Reading the interface of a minibinder against an algal superoxide dismutase

The target is a superoxide dismutase from Chlorophyta, possibly just one domain of it, and the binder has 65 residues.

Target sequence: MASTSFASKSAVFFRPNTAKTVRANKPVVARKALKVVSHCQVPCGIFDDSRQIAKLKEDVATIRKAQTEMGDIGDASTVDSQNTFARWVIYKEKHADDIINEIGYYFMCQRFPKFEFASTEDYNAALAAHHAVMVAAMKAKQGTATSTCDALDSAIDAVSALPMYNQ

Starting design: NYPLEAIAYGLIELYLDNGYSKEEIFERLREFFDTAEFLDEYERNLSDEELRELIDEFAEKYYNQ

Predicted structure:
Amino acid sequence: MASTSFASKSAVFFRPNTAKTVRANKPVVARKALKVVSHCQVPCGIFDDSRQIAKLKEDVATIRKAQTEMGDIGDASTVDSQNTFARWVIYKEKHADDIINEIGYYFMCQRFPKFEFASTEDYNAALAAHHAVMVAAMKAKQGTATSTCDALDSAIDAVSALPMYNQ
Amino acid sequence: NYPLEAIAYGLIELYLDNGYSKEEIFERLREFFDTAEFLDEYERNLSDEELRELIDEFAEKYYNQ
């Protein structure tokens, strides 16, 4: 069996498949003339921490379901059961990666630099709590026991409880 | 890292739980990885050497828990 380490992508041309029908769907926004506040003295919020934490929790639930379904497969003796098992493994890994990426991009790259910690000690504790989520997510990614999701849930709860997300 | 290794590890653990020998596990994994249609979207497959290494590595961790 030849293992193809890389393939030039097949020459698949993306065709613009847009409908040519020009609808008079101009969103002529029936907005009245808006009163514009002449100074932005109030900072505009750019973060929705509770939504992002809820998404992390949804990912944990998906990982937990994948682990449960993998445990219910039996001995994976049929092609259907092997394929089903493999699909759950892929889902588990994808959603664990989503947690790790979200901690990195939303939280550590964006939220941390814009928050004013009261002390170096508080900064280090927040950093450790976020790192603990990434470590627990990696264990849930690599494991099949739903207890890995219990630990991941607890690590996310510790992040959710940080002062930086509770104002 | 690789979805292929993750699938292999999961199946290895499942087969060890069901009492299969390393050689039986290798035969089942070789057949699965040679025939599974959804793997066509990946640019590589696991070689015989890679499968045996994964089986040996996981079985060592499995029996040392």

The binder's first helix makes most of the contacts. Its A6, I7 and L11 lie along a target helix bearing F85, A86, V89, I90 and E93. Its L14, Y15 and N18 meet the target loop around D75 and A76, with L14 also touching F85 and Y15 hydrogen bonding to the A76 backbone and to Q82. The binder's E13 hydrogen bonds to the target's T144. From the second helix, F32 rests on the target's Q82, and from the third, F38 covers N83, A86 and I90.

All structures and effects here come from computation, and none has been confirmed by experiment. Each step edits the best design so far, the incumbent, and is compared with it.

1. What does F32Y, one added hydroxyl on the second helix, do? It is expected to enhance affinity greatly, and it is carried forward. Phenylalanine only leaned on the target's Q82. With a shift in pose, tyrosine lies against both Q82 and N83 and hydrogen bonds to the Q82 backbone and to N83. A ring with a polar tip seems well matched to this amide-rich patch.

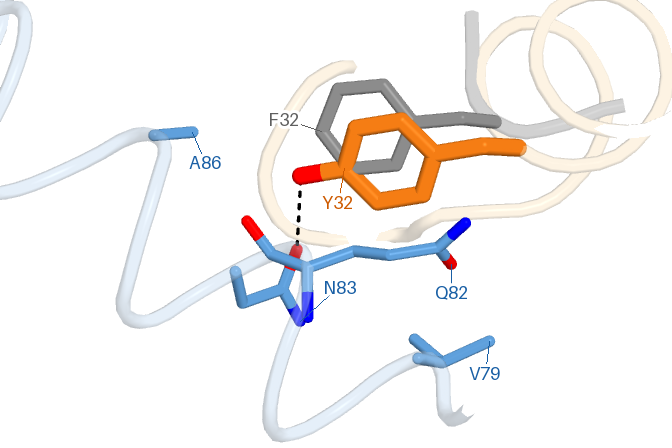
F32Y beside the target's Q82 and N83, with the old side chain gray, the new one orange and target residues blue. These views use one predicted model apiece and draw its polar contacts as dashes; the text follows the consensus of the predictions, so the two can differ.

2. How does L14H fare on the first helix? It scores below the incumbent and is dropped. Leucine touched the target's A76 and F85; histidine keeps F85, loses A76 and hydrogen bonds to the G74 backbone. The pose shifts, and the binder's R28 picks up the target's D75 and S77. These gains evidently fall short, a reminder that new hydrogen bonds need not mean a better design.

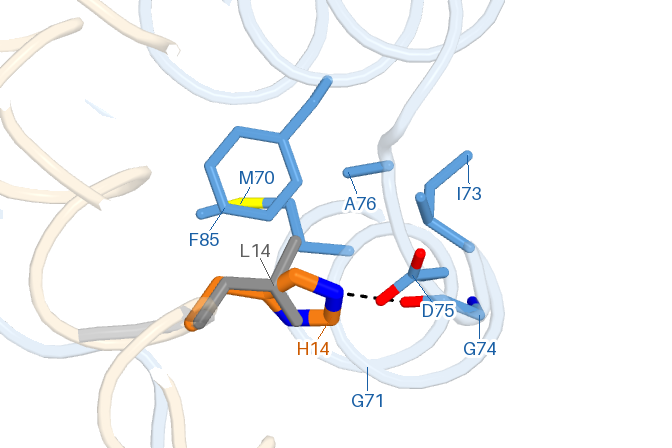
L14H near the target's G74, A76 and F85, with the old binder laid onto the new pose.

3. What happens with I7W, Y15F and Y42D together? The set is predicted to be strongly deleterious, leaving no reliable pose. I7 sat on the target's A86 and I90, where tryptophan may be too bulky. Y15F removes the hydroxyl from a residue that hydrogen bonded to A76 and Q82, and Y42D puts a charge near the nonpolar I90. Any of these could be responsible.

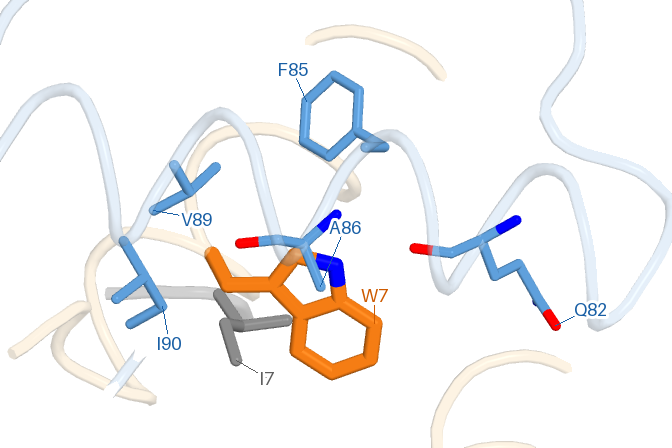
I7W near the target's A86, V89 and I90, with the variant laid onto the earlier pose.

4. And I12T, Y20K and E43G? They are predicted to boost binding, and all three join the incumbent. Positions 12 and 43 have no consistent target contact before or after. In a binder loop, Y20 lay against the target's D75 and hydrogen bonded to it, whereas lysine only grazes it, though the charges are complementary. Elsewhere, the binder's N18 gains a hydrogen bond to the G74 backbone and Y42 settles on I90. No single edit can take the credit.

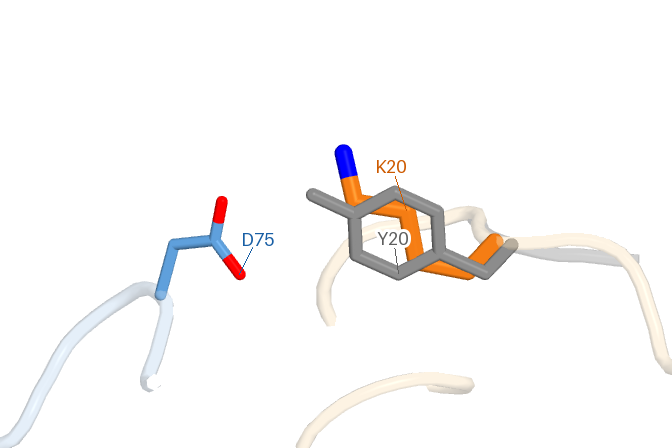
Y20K beside the target's D75.

5. What comes of A6D, L11Y and R28K? They are expected to hurt badly, and the binder finds no dependable placement. A6 lightly touched the target's V89 and E93, so aspartate may be repelled by that glutamate. Tyrosine may crowd F85, where L11 fitted. Lysine keeps the charge of R28 but may not reproduce its salt bridge to D75 and its contact with S77.

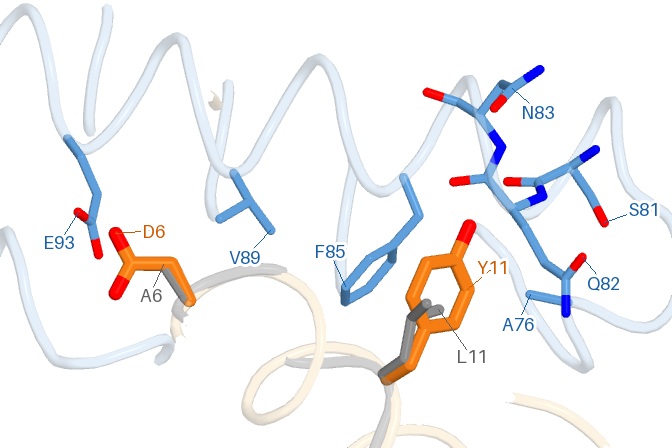
L11Y and A6D near the target's F85, V89 and E93, with the variant laid onto the earlier pose.

6. How about E37L, on the third helix? It scores far below the incumbent. Neither side chain holds a steady contact with the target, yet the pose moves. The binder's Y32 gains the target's V79, while E13 loses its packing on T144, L14 on A76 and F38 on N83. The contacts do not explain how position 37 causes this.

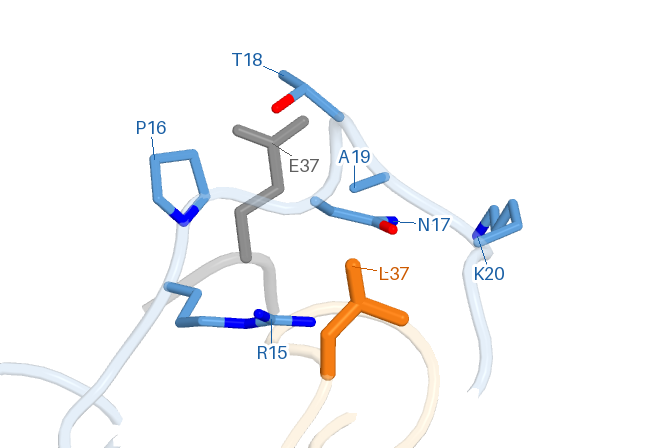
E37L with target residues R15 to K20, the old binder laid onto the new pose.

7. What if E37L comes with L14H and N18H? The combination is predicted to be neutral, so the incumbent stays. H14 trades leucine's packing on the target's G74 and A76 for a hydrogen bond to the G74 backbone, and keeps F85. H18 rests on G74 where asparagine hydrogen bonded, and the binder's I7 loses V89. L37 still makes no steady contact, and its earlier penalty does not show, so these effects apparently do not simply add.

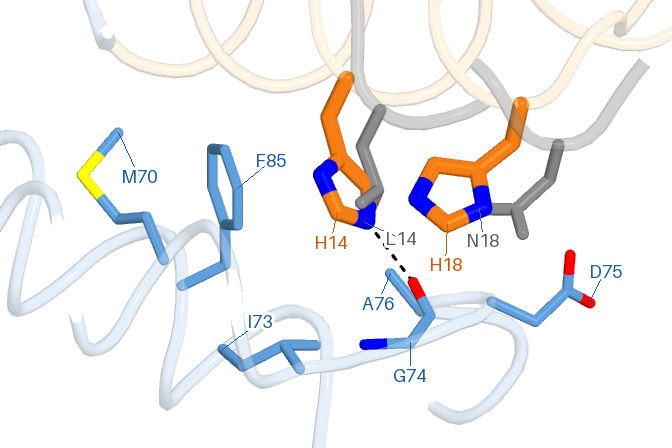
L14H and N18H near the target's G74, D75, A76 and F85.

8. Where do L14I, Y32S and F38K lead? They are expected to reduce affinity sharply, with no trustworthy pose. Isoleucine branches nearer the backbone than L14, which touched the target's G74, A76 and F85. Serine lacks the reach of Y32 toward Q82 and N83. Lysine replaces a ring that lay on N83 and R87 with a charge that R87 may repel. The three effects cannot be separated here.

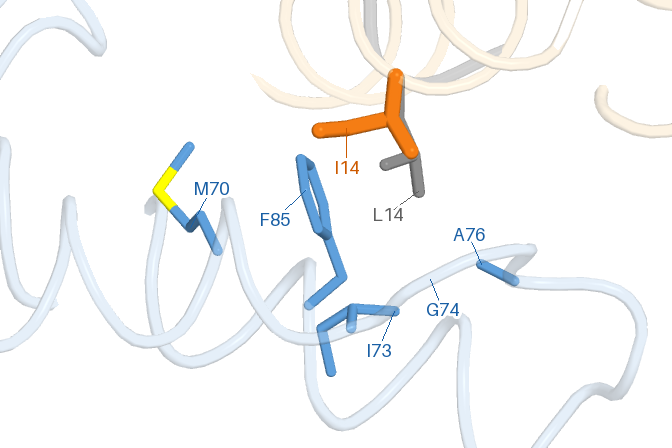
L14I near the target's G74, A76 and F85, with the variant laid onto the earlier pose.

9. What about A6D, F38V and Y42Q? A large drop in binding is predicted, and the placement becomes uncertain. Aspartate again arrives near the target's E93. The third helix also loses two rings, F38 from N83 and R87, and Y42 from I90. A small valine and a polar glutamine probably cover that surface less well, though neither is tested alone.

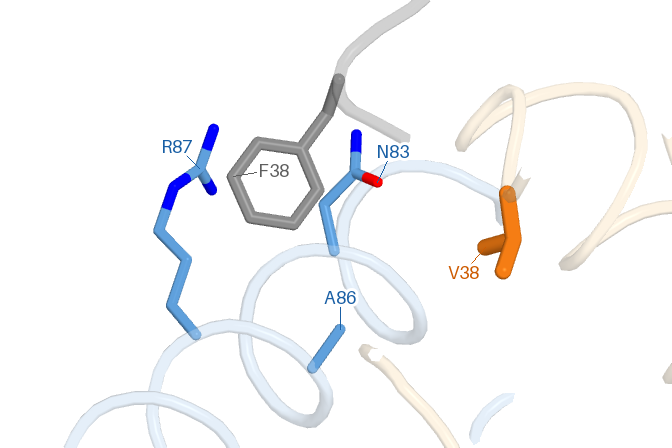
F38V near the target's N83, A86 and R87, with the variant laid onto the earlier pose.

10. What does N18H do by itself? It scores about level with the incumbent and is not adopted. Asparagine's hydrogen bond to the target's G74 backbone gives way to histidine packing on G74 and D75. The binder's Y2 gains a hydrogen bond to K141, while L14 loses A76. The exchanges appear to balance.

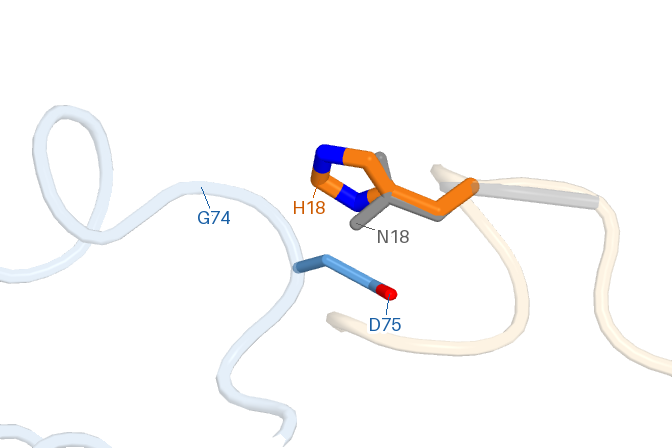
N18H beside the target's G74 and D75, with the old binder laid onto the new pose.

11. How do A6T, Y32K and A36P turn out? They are predicted to diminish binding severely. The binder takes a different pose, in which none of the three holds a steady target contact. A6 had only brushed the target's V89 and E93, and A36, in a binder loop, V79 and N83. Losing Y32's hydrogen bonds to Q82 and N83 is a plausible cause, but proline could also reshape the loop.

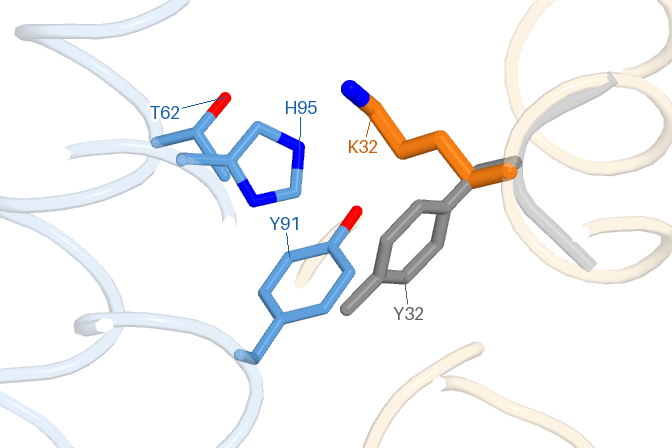
Y32K with the target's T62, Y91 and H95, the old binder laid onto the new pose.

12. What follows from P3A, L11A and A36Q? The trio is expected to hurt greatly, and no convincing pose emerges. P3 had only slight contact with the target's I90, as did A36 with V79 and N83. L11 sat against F85, and alanine would probably leave a gap in that nonpolar contact. That makes it the natural suspect, though an unproven one.

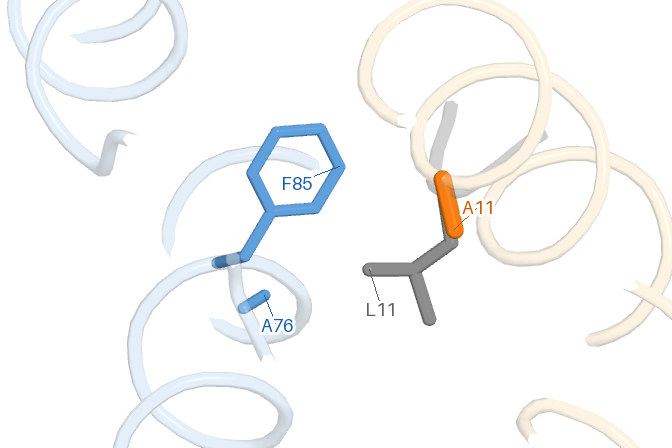
L11A near the target's A76 and F85, with the variant laid onto the earlier pose.

13. What is the effect of Y15R? It is predicted to be highly deleterious, with no secure placement. Tyrosine lay on the target's A76 and hydrogen bonded to both its backbone and Q82. Arginine can donate hydrogen bonds too, and the acidic D75 is close, but a flexible, charged chain apparently cannot stand in for a rigid ring with a hydroxyl.

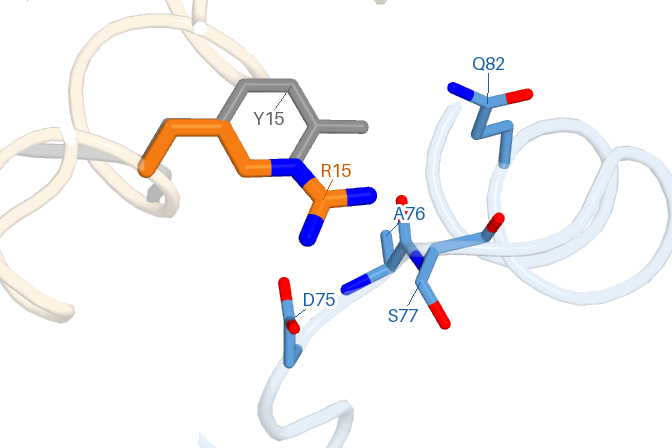
Y15R near the target's D75, A76, S77 and Q82, with the variant laid onto the earlier pose.

14. And Y32S on its own? It is expected to reduce affinity drastically, leaving the pose in doubt. Serine keeps a hydroxyl but has no ring to lie on the target's Q82 and N83 or to carry that hydroxyl out to them. Taken with step 1, this suggests that the position needs both features. This edit alone could account for the loss in step 8.

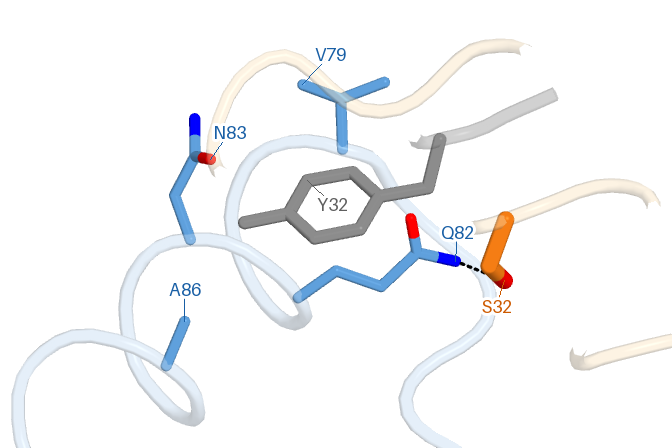
Y32S near the target's V79, Q82, N83 and A86.

15. What do I7M, R28L and Y32G bring? They score far below the incumbent and yield no reliable pose. Methionine is more flexible than I7, which nestled against the target's A86, V89 and I90. Leucine cannot make R28's salt bridge to D75, and glycine removes the whole side chain facing Q82 and N83. Given step 14, that last change may suffice, so we learn little about the other two.

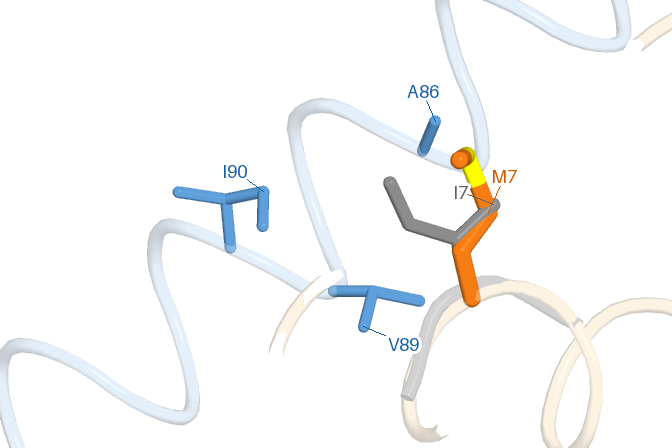
I7M near the target's A86, V89 and I90, with the variant laid onto the earlier pose.

16. How do L14A, Y32N and F38Y compare? They are predicted to diminish binding steeply, and the binder's position is unresolved. Alanine offers less surface than L14 to the target's G74, A76 and F85. Asparagine is polar but probably too short to replace Y32 at Q82 and N83. F38Y adds a hydroxyl near N83 and R87, with an effect that cannot be read in this company.

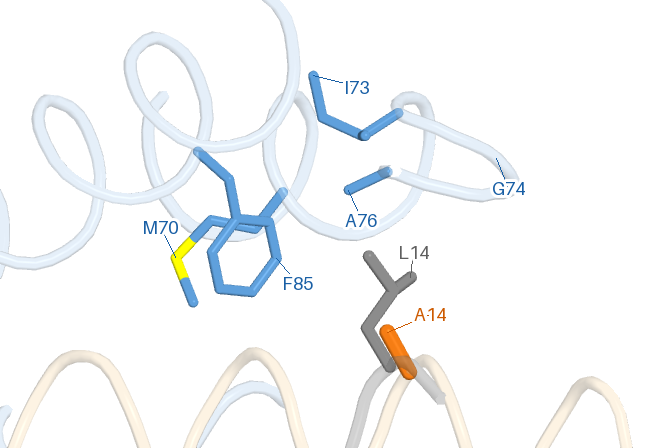
L14A near the target's G74, A76 and F85, with the variant laid onto the earlier pose.

17. What about A6L, L14R and A36S? They are expected to hurt considerably, with no dependable pose. Leucine adds bulk where A6 just reached the target's V89 and E93. Arginine puts a long, charged chain where L14 met G74, A76 and F85. Serine is a modest change at the fringe near V79 and N83. Crowding along the first helix is one possible explanation.

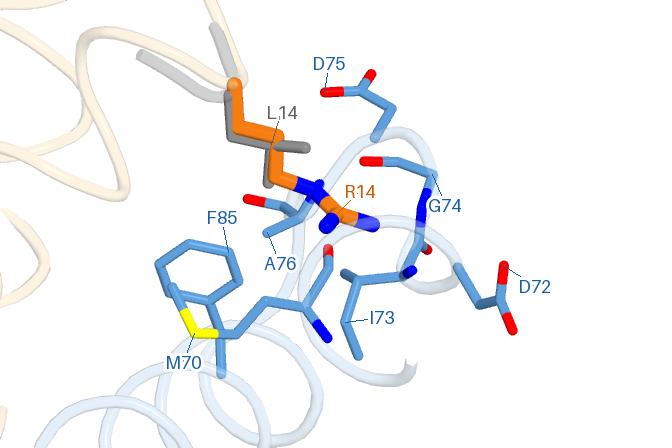
L14R near the target's G74, A76 and F85, with the variant laid onto the earlier pose.

18. What happens with G10A, L14H and N18H? They are expected to enhance affinity, and all three are kept. Glycine hardly reached the target's F85, whereas alanine's methyl group sits against F85 and V89, and alanine generally favors a helix. H14 again hydrogen bonds to the G74 backbone and retains F85, while H18 swaps a hydrogen bond for packing on G74. Neither histidine helped alone, which points toward G10A, but that edit is never isolated and the three may cooperate.

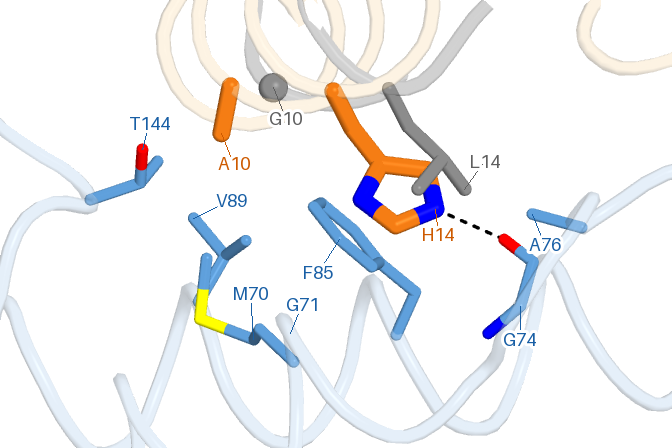
L14H and G10A near the target's G74, A76, F85 and V89.

That design is the best overall. It carries G10A, I12T, L14H, N18H, Y20K, F32Y and E43G, scores far above the start and has a confidently predicted interface.

Final design: NYPLEAIAYALTEHYLDHGKSKEEIFERLREYFDTAEFLDEYGRNLSDEELRELIDEFAEKYYNQ

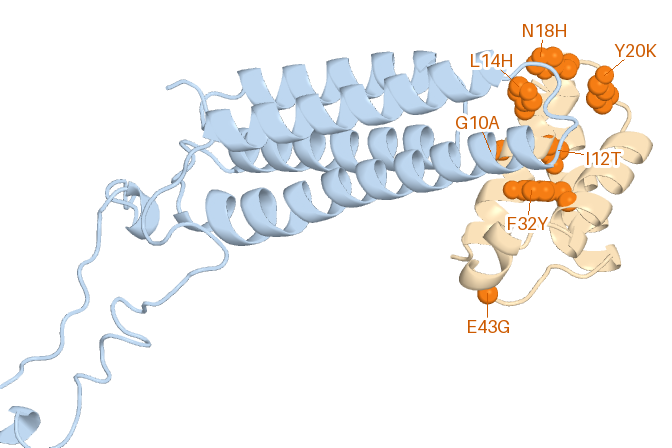
The final complex, with the target pale blue, the binder pale orange and side chains that differ from the start as orange spheres.

What does this target want? The predictions most clearly favor tyrosine at binder positions 32 and 15, each pairing a ring for packing with a hydroxyl for hydrogen bonds, the former at the target's Q82 and N83 and the latter at A76 and Q82. Over the target's F85, A86, V89 and I90, the best design uses the aliphatic I7, A10 and L11, with the rings of F38 and Y42 on N83, R87 and I90. It meets the target's D75 with positive charge from K20 and R28, and T144 with a hydrogen bond from E13. Histidines at 14 and 18 suit the target's G74 when accompanied by A10.

The predictions argue against serine at binder position 32, arginine at 15 and a lone E37L. On weaker evidence from combined edits, they also disfavor other replacements for Y32, enlarging or charging A6, resizing I7 or L11, and removing the third helix's contacting rings.